Changing a minibinder against a Carnobacteriaceae reverse transcriptase-like protein

The surface covered by the binder was a patch of strands and adjoining loops on a reverse transcriptase-like protein from Carnobacteriaceae. It exposed aliphatic and aromatic side chains, with charged residues and histidines around them. The binder was a 65-residue protein with three helices.

Target sequence: MIKMYIDAACSIPPQRIGIGIVIYKDKQQQQLSIPLNKALNNHEAEYEAIYQGLCYLIEKELHHDIVLIYSDSKVVVTALNRKSAKNSWQQPYLDKILPLLNQLHHYYIEWFSDKENKMPDILAKRALTLRE

Starting binder sequence: SATDRGIEVNRLILAYEPDDLEELRGLARRQLRAVSRGDVDRRRQLRSLIRVIDRAIPEYRRANQ

A model of the two together, with the target as the first chain:
Amino acid sequence: MIKMYIDAACSIPPQRIGIGIVIYKDKQQQQLSIPLNKALNNHEAEYEAIYQGLCYLIEKELHHDIVLIYSDSKVVVTALNRKSAKNSWQQPYLDKILPLLNQLHHYYIEWFSDKENKMPDILAKRALTLRE
Amino acid sequence: SATDRGIEVNRLILAYEPDDLEELRGLARRQLRAVSRGDVDRRRQLRSLIRVIDRAIPEYRRANQ
Repeated sequence: MIKMYIDAACSIPPQRIGIGIVIYKDKQQQQLSIPLNKALNNHEAEYEAIYQGLCYLIEKELHHDIVLIYSDSKVVVTALNRKSAKNSWQQPYLDKILPLLNQLHHYYIEWFSDKENKMPDILAKRALTLRE
Repeated sequence: SATDRGIEVNRLILAYEPDDLEELRGLARRQLRAVSRGDVDRRRQLRSLIRVIDRAIPEYRRANQ
């Protein structure tokens, strides 16, 4: 069973995002801090973070197990579970994320409170200090 | 196919500890409230997972008495 916790942070002024990812497998964890030079708002940044996390899981061949995906964005979690979104700006993110979810045989997407796990936020903020 | 995925998940969870099975069952029940009612295949997969876990937990406890 794979558990992936995801968060994103936006720079001030908005020029960059930091992506934080924690992957738990077999009582071990992998921690990722990924800087991106994109001027995204908080909701867009969360979508981008999930996209990057899924790309990582597939690249590392971790997608053959049951995958639990955790995000602290209710907007993103709701849209991905419904496979639809209310706002047109969300559709490009659904279009690139849903095909990756289809490559996972067994996945579940759930909201989490930052009180349950603070590590993704720490990693996302750390990523803002990294270059490229 | 939905049948092949059901068989695959049954094999995967046989190696899971009871605490992980309970966590996954709780998550699957919450997911039934989050997934679109029109997503018939997704909802069937979730219900099947709950049934498999419900059977596996008592069998594990009996085997370890």

The target's Ile66, Leu68 and Tyr108 formed the nonpolar part of the patch, bordered by Lys3, Asp65, His105, His106 and Glu110. Each round altered the current lead, meaning the best design up to that point. All structures and all rises or falls in binding were computed, and none was checked by experiment.

Round 1. Changing binder tyrosine 16 to lysine was predicted to be neutral. In the loop after helix 1, the tyrosine had rested against target Met1 and Ile66 and hydrogen-bonded to Asp65 and the Met1 backbone. Lysine still touched Met1 and formed a salt bridge with Asp65, perhaps offsetting the lost contacts. The starting design remained the current lead.

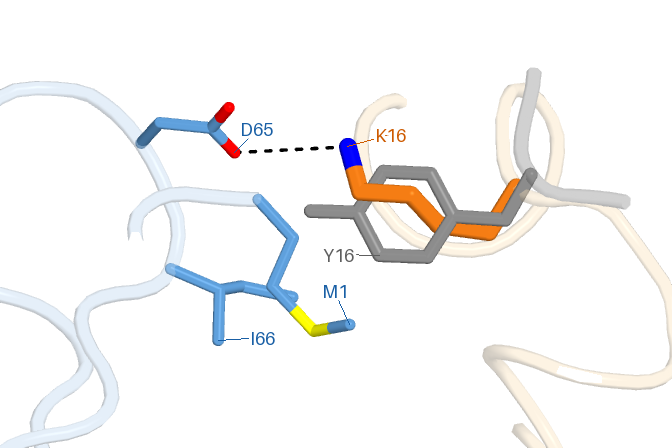
Tyrosine 16 to lysine near target Met1, Asp65 and Ile66, with the old side chain gray, the new one orange and target residues blue. In every panel, a dashed line is a polar contact in that particular model; some don't hold up in repeat predictions, and the text doesn't count them.

Round 2. With valine 9 changed to leucine in helix 1, computed binding went up. Both side chains lay against target Ile66 and His106, but the longer leucine may have filled the space better. Nearby, binder Glu8 gained a hydrogen bond to target His106, while binder Leu12 and Ile13 reached target Asp65 and Ile66, respectively. Leu9 was carried forward.

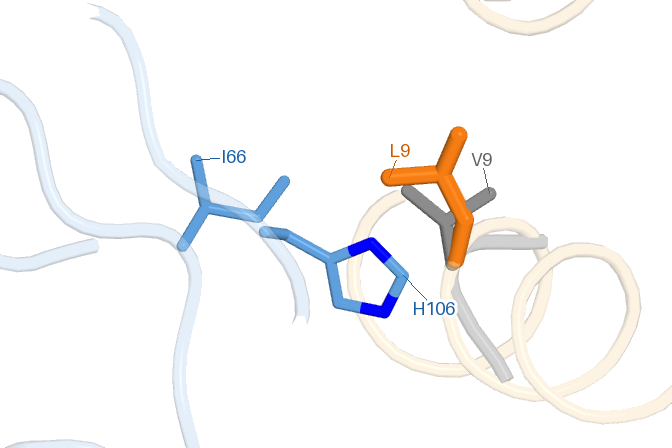
Valine 9 to leucine beside target Ile66 and His106.

Round 3. Glutamate 8 to asparagine, together with arginine 30 to threonine, was inferior by the score. In helix 1, position 8 lost its hydrogen bonds to target His105 and His106. In helix 2, the arginine's salt bridge with target Glu110 gave way to a glancing contact. Both replacements were shorter and uncharged, so either could have been responsible, and neither was kept.

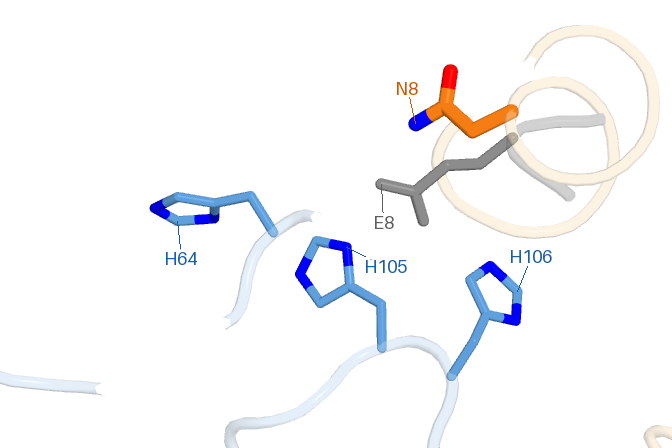
Glutamate 8 to asparagine with target His64, His105 and His106.

Round 4. Arginine 30 to glutamate, made alone, was predicted to be deleterious. The new side chain still touched target Glu110, but it put a negative charge beside another where there had been a salt bridge. Replacing attraction with repulsion was the likely cost, and the binder kept Arg30.

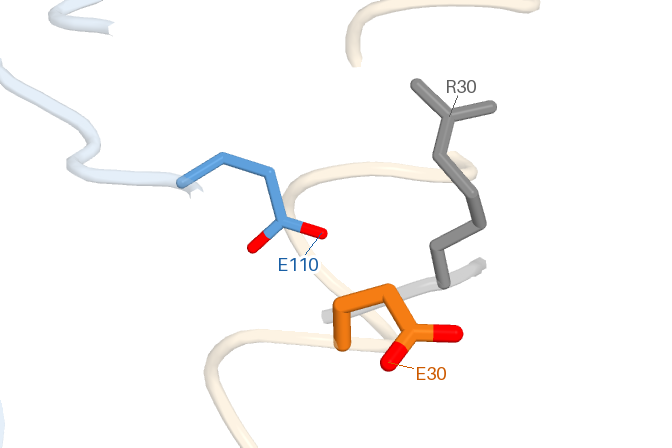
Arginine 30 to glutamate next to target Glu110.

Round 5. After glutamate 8 was changed to lysine and leucine 24 to histidine, computed binding went down. Binder Lys8 only grazed target His105 and made neither of the glutamate's hydrogen bonds. In helix 2, binder His24 stayed against target Met1 and Ile66, left Leu68 and hydrogen-bonded to Tyr108. A polar ring may have suited this greasy site poorly, but its effect could not be separated from the lysine's. Both changes were dropped.

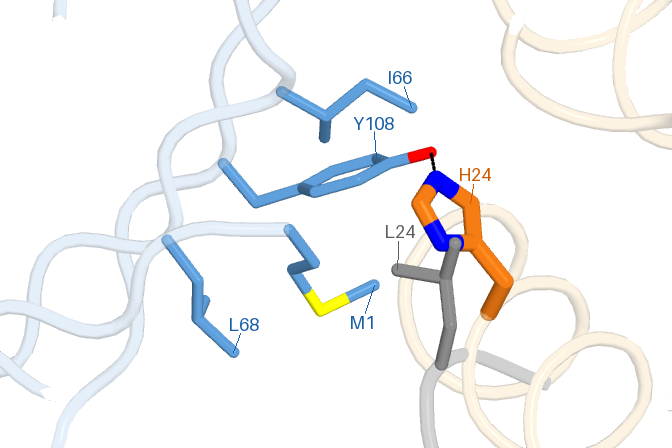
Leucine 24 to histidine among target Met1, Ile66, Leu68 and Tyr108.

Round 6. Arginine 42 to histidine, in helix 3, was superior by the score and entered the current lead. The arginine had leaned on target Tyr108, whereas histidine made no lasting contact. Elsewhere, binder Asp20 gained a salt bridge with target Lys3, and binder Glu23 a hydrogen bond to target Tyr70. Any benefit may have been indirect, although those same bonds had also appeared in the inferior designs of rounds 3 and 4.

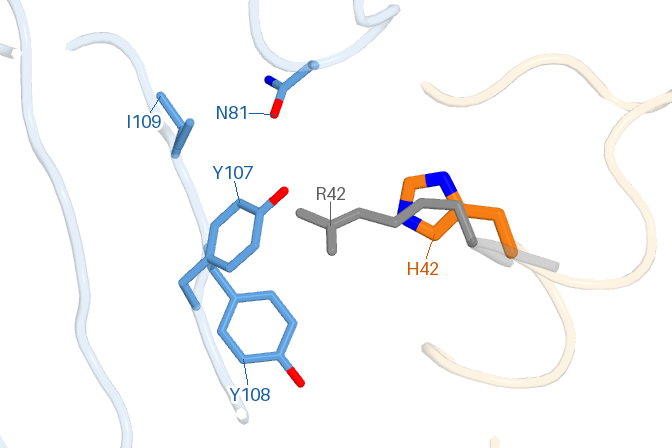
Arginine 42 to histidine with target Asn81, Tyr107, Tyr108 and Ile109.

Round 7. Alanine 15 to glycine and valine 35 to alanine were jointly predicted to be beneficial, and both were carried forward. Position 15 sat in helix 1 and position 35 in the loop after helix 2. Neither had a stable contact with the target before or after, so the contacts did not explain the gain.

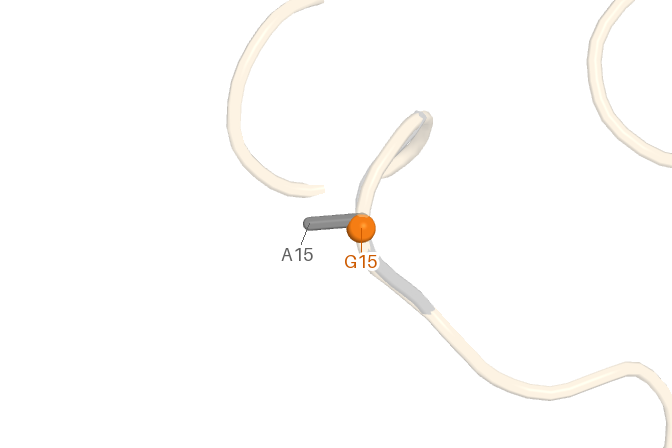
Alanine 15 to glycine, with no target residue near enough to draw.

Round 8. Two changes in helix 2, leucine 27 to alanine and glutamine 31 to asparagine, sent computed binding down. The leucine had spanned target Leu68, Tyr70, Tyr108 and Glu110, while alanine reached only Glu110. Position 31 traded a hydrogen bond to the target's Ile109 backbone for one to Glu110 and a contact with Tyr108. Lost nonpolar packing at position 27 was a plausible cause, though it was not tested alone. The pair was discarded.

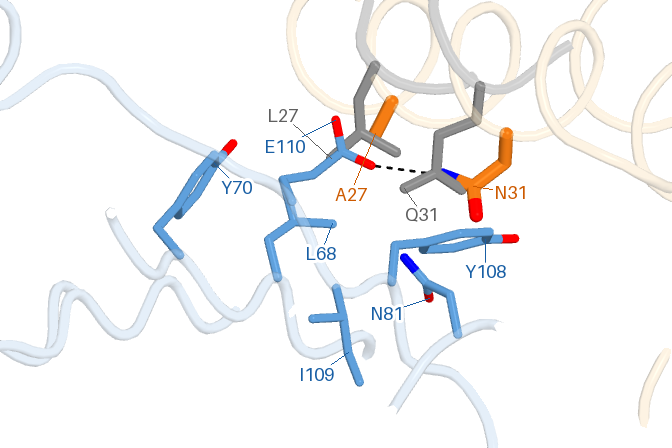
Leucine 27 to alanine and glutamine 31 to asparagine near target Leu68, Tyr70, Tyr108, Ile109 and Glu110.

Round 9. Isoleucine 13 to glutamate, glutamate 23 to methionine and leucine 49 to isoleucine gave a design far inferior by the score. It could not be placed reliably on the target, so its contacts were unknown. In the current lead, which stayed, binder Ile13 touched target Ile66, binder Leu49 touched target Tyr108, and binder Glu23 bonded with target Lys3 and Tyr70. Adding a charge at a nonpolar contact or removing one from a salt bridge could each have hurt.

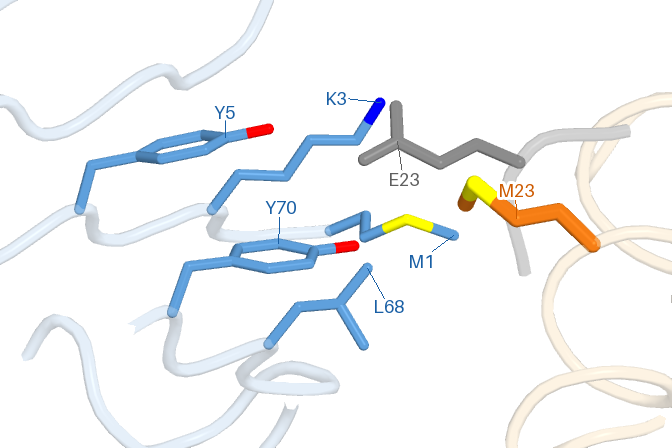
Glutamate 23 to methionine with target Lys3, Leu68 and Tyr70.

Round 10. Changing leucine 12 to tyrosine, aspartate 20 to valine and leucine 46 to methionine was predicted to be strongly deleterious. The old residues had met target Asp65, Met1 with Lys3, and Tyr108, respectively. Valine could not have kept the salt bridge to target Lys3, but no trustworthy arrangement of the complex emerged to show what had happened. None of the three was kept.

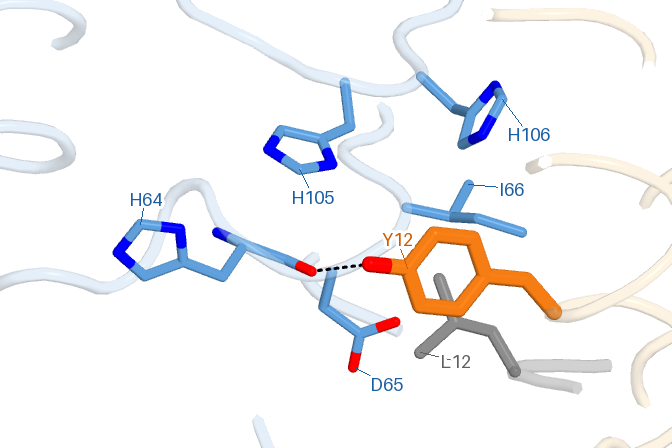
Leucine 12 to tyrosine near target Asp65, Ile66, His105 and His106.

Round 11. Tyrosine 16 to glutamate, leucine 27 to methionine and arginine 30 to lysine together lowered computed binding. Binder Glu16 put a like charge near target Asp65, and binder Met27 lacked the leucine's contact with target Tyr70. Binder Lys30 touched target Glu110 without forming the salt bridge, so conserving a charge did not conserve its interaction. Any of these could have contributed, and the current lead stood.

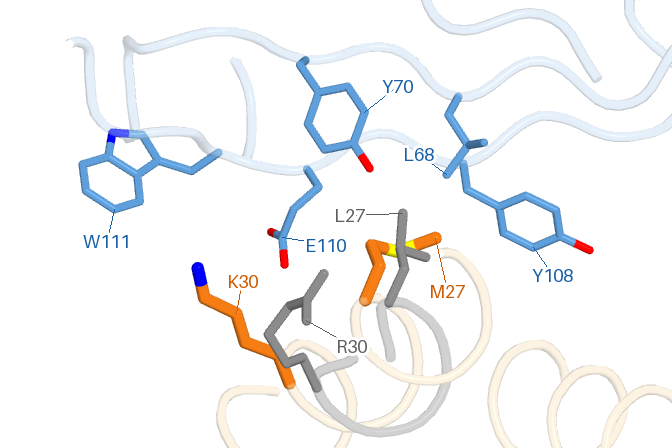
Leucine 27 to methionine and arginine 30 to lysine beside target Leu68, Tyr70, Tyr108 and Glu110.

Round 12. The combination of isoleucine 13 to tyrosine, aspartate 20 to serine and leucine 24 to phenylalanine was far inferior by the score and was dropped. Binder Ile13 and Leu24 had both lain against target Ile66, where two aromatic rings may have been too bulky. Serine also removed a charge partner of target Lys3. These readings were tentative, because the variant's position on the target was uncertain.

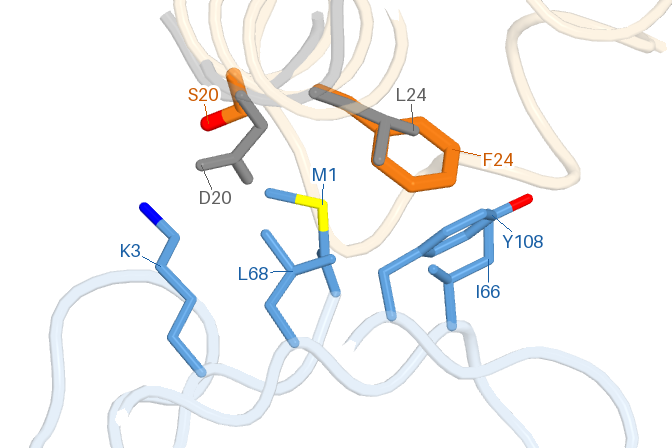
Leucine 24 to phenylalanine and aspartate 20 to serine, laid onto the earlier design's pose, with target Met1, Lys3, Ile66, Leu68 and Tyr108.

Round 13. Glutamine 45 to phenylalanine, in helix 3, was predicted to be deleterious. The glutamine had made no persistent contact, and the new ring settled against target Tyr108. Meanwhile binder Ile13 lost touch with target Ile66, so the extra bulk may have disturbed the fit elsewhere. The binder retained Gln45.

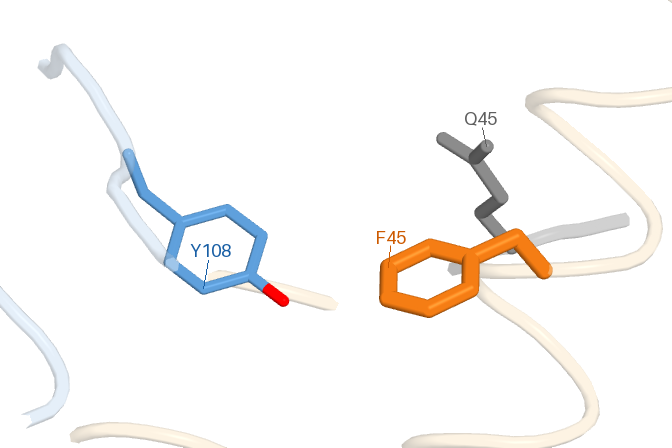
Glutamine 45 to phenylalanine beside target Tyr108.

Round 14. Returning histidine 42 to arginine left computed binding about level, and the current lead kept histidine. Neither side chain held a contact with the target here. The advantage of histidine in round 6 thus seemed to depend on the surrounding sequence.

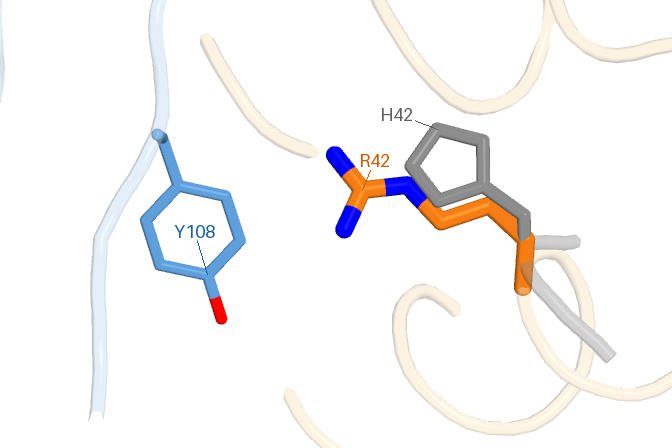
Histidine 42 to arginine near target Tyr108.

Round 15. Tyrosine 16 to leucine, glutamine 31 to asparagine and histidine 42 to arginine were together superior by the score, and all three entered the current lead. Binder Leu16 touched only target Met1, giving up Asp65 and Ile66. Binder Asn31 preserved the hydrogen bond to the target's Ile109 backbone and added contact with Tyr108. Binder Arg42 now lay against target Tyr107 and bonded to its backbone, and binder Arg5 bonded to the backbone of target Asn102. These backbone bonds may have helped, but no single change could take the credit, and arginine alone had been neutral in round 14.

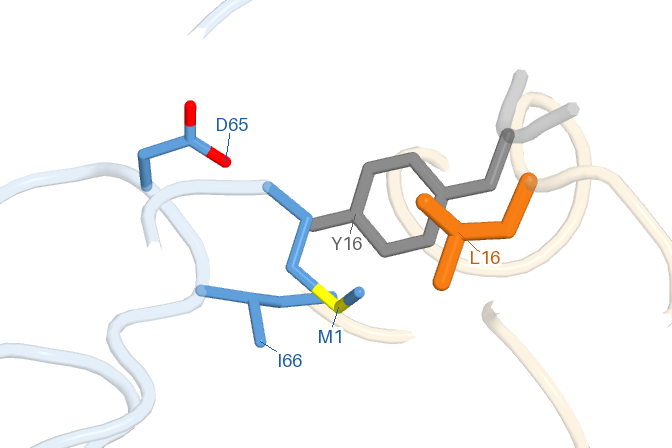
Tyrosine 16 to leucine with target Met1, Asp65 and Ile66.

Round 16. When glutamate 8 was changed to lysine and arginine 42 to glutamine, computed binding went down sharply. Neither new residue engaged the target steadily, so the hydrogen bonds to its His105, His106 and Tyr107 disappeared. Binder Arg5 also let go of target Asn102 and His105. Loosening two helices at once may explain the size of the drop, and the pair was rejected.

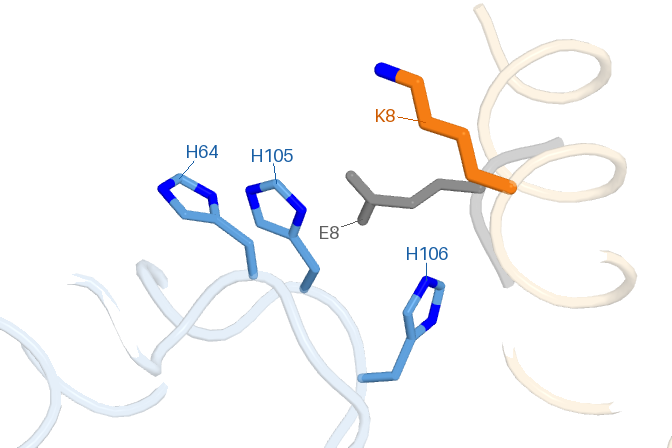
Glutamate 8 to lysine near target His64, His105 and His106.

Round 17. Glutamine 45 to phenylalanine, tried again on the newer lead, was predicted to be strongly deleterious and was not kept. Where glutamine had made no lasting contact, the ring merely brushed target Tyr108. Binder Arg5 lost its bond to target Asn102, and binder Glu23 and Leu27 lost packing against target Lys3 and Tyr70, respectively. As in round 13, the ring appeared to unsettle other parts of the interface.

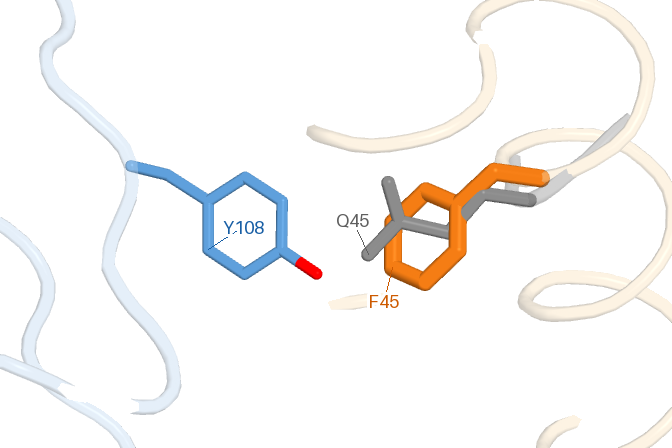
Glutamine 45 to phenylalanine by target Tyr108, with the old binder laid onto the new pose.

The best design overall came from round 15. It was far superior to the start by the score, and its interface was predicted with confidence. It carried valine 9 to leucine, alanine 15 to glycine, tyrosine 16 to leucine, glutamine 31 to asparagine and valine 35 to alanine, with position 42 back at its original arginine.

Final binder sequence: SATDRGIELNRLILGLEPDDLEELRGLARRNLRAASRGDVDRRRQLRSLIRVIDRAIPEYRRANQ

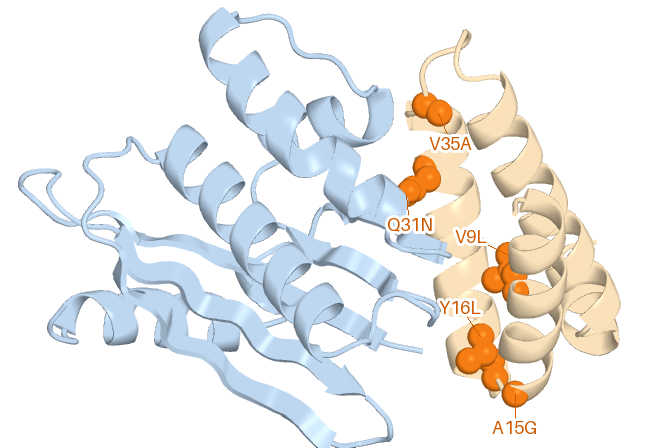
The whole final complex, with the target pale blue, the binder pale orange and side chains that differ from the start as orange spheres.

For this target, the predictions favored a core of aliphatic side chains. Binder leucines 9, 12 and 24 covered target Ile66, and leucines 24, 27, 46 and 49 surrounded target Tyr108, with Leu27 also reaching target Leu68 and Tyr70. Of these positions, only 9 was tested alone, and there leucine was preferred to valine.

Around that core, the predictions favored matched polar partners: binder Arg30 for target Glu110, binder Asp20 and Glu23 for target Lys3, and binder Glu8 for target His105 and His106. Binder Arg5, Asn31 and Arg42 added hydrogen bonds to the target's backbone. The clearest things to avoid, each isolated by a single change, were an acid at binder position 30 and phenylalanine at 45. With less certainty, since the changes came in groups, the predictions also argued against removing the binder's acids at 8, 20 and 23, shrinking its Leu27, or putting charged or ring-bearing side chains at 13 and rings at 24.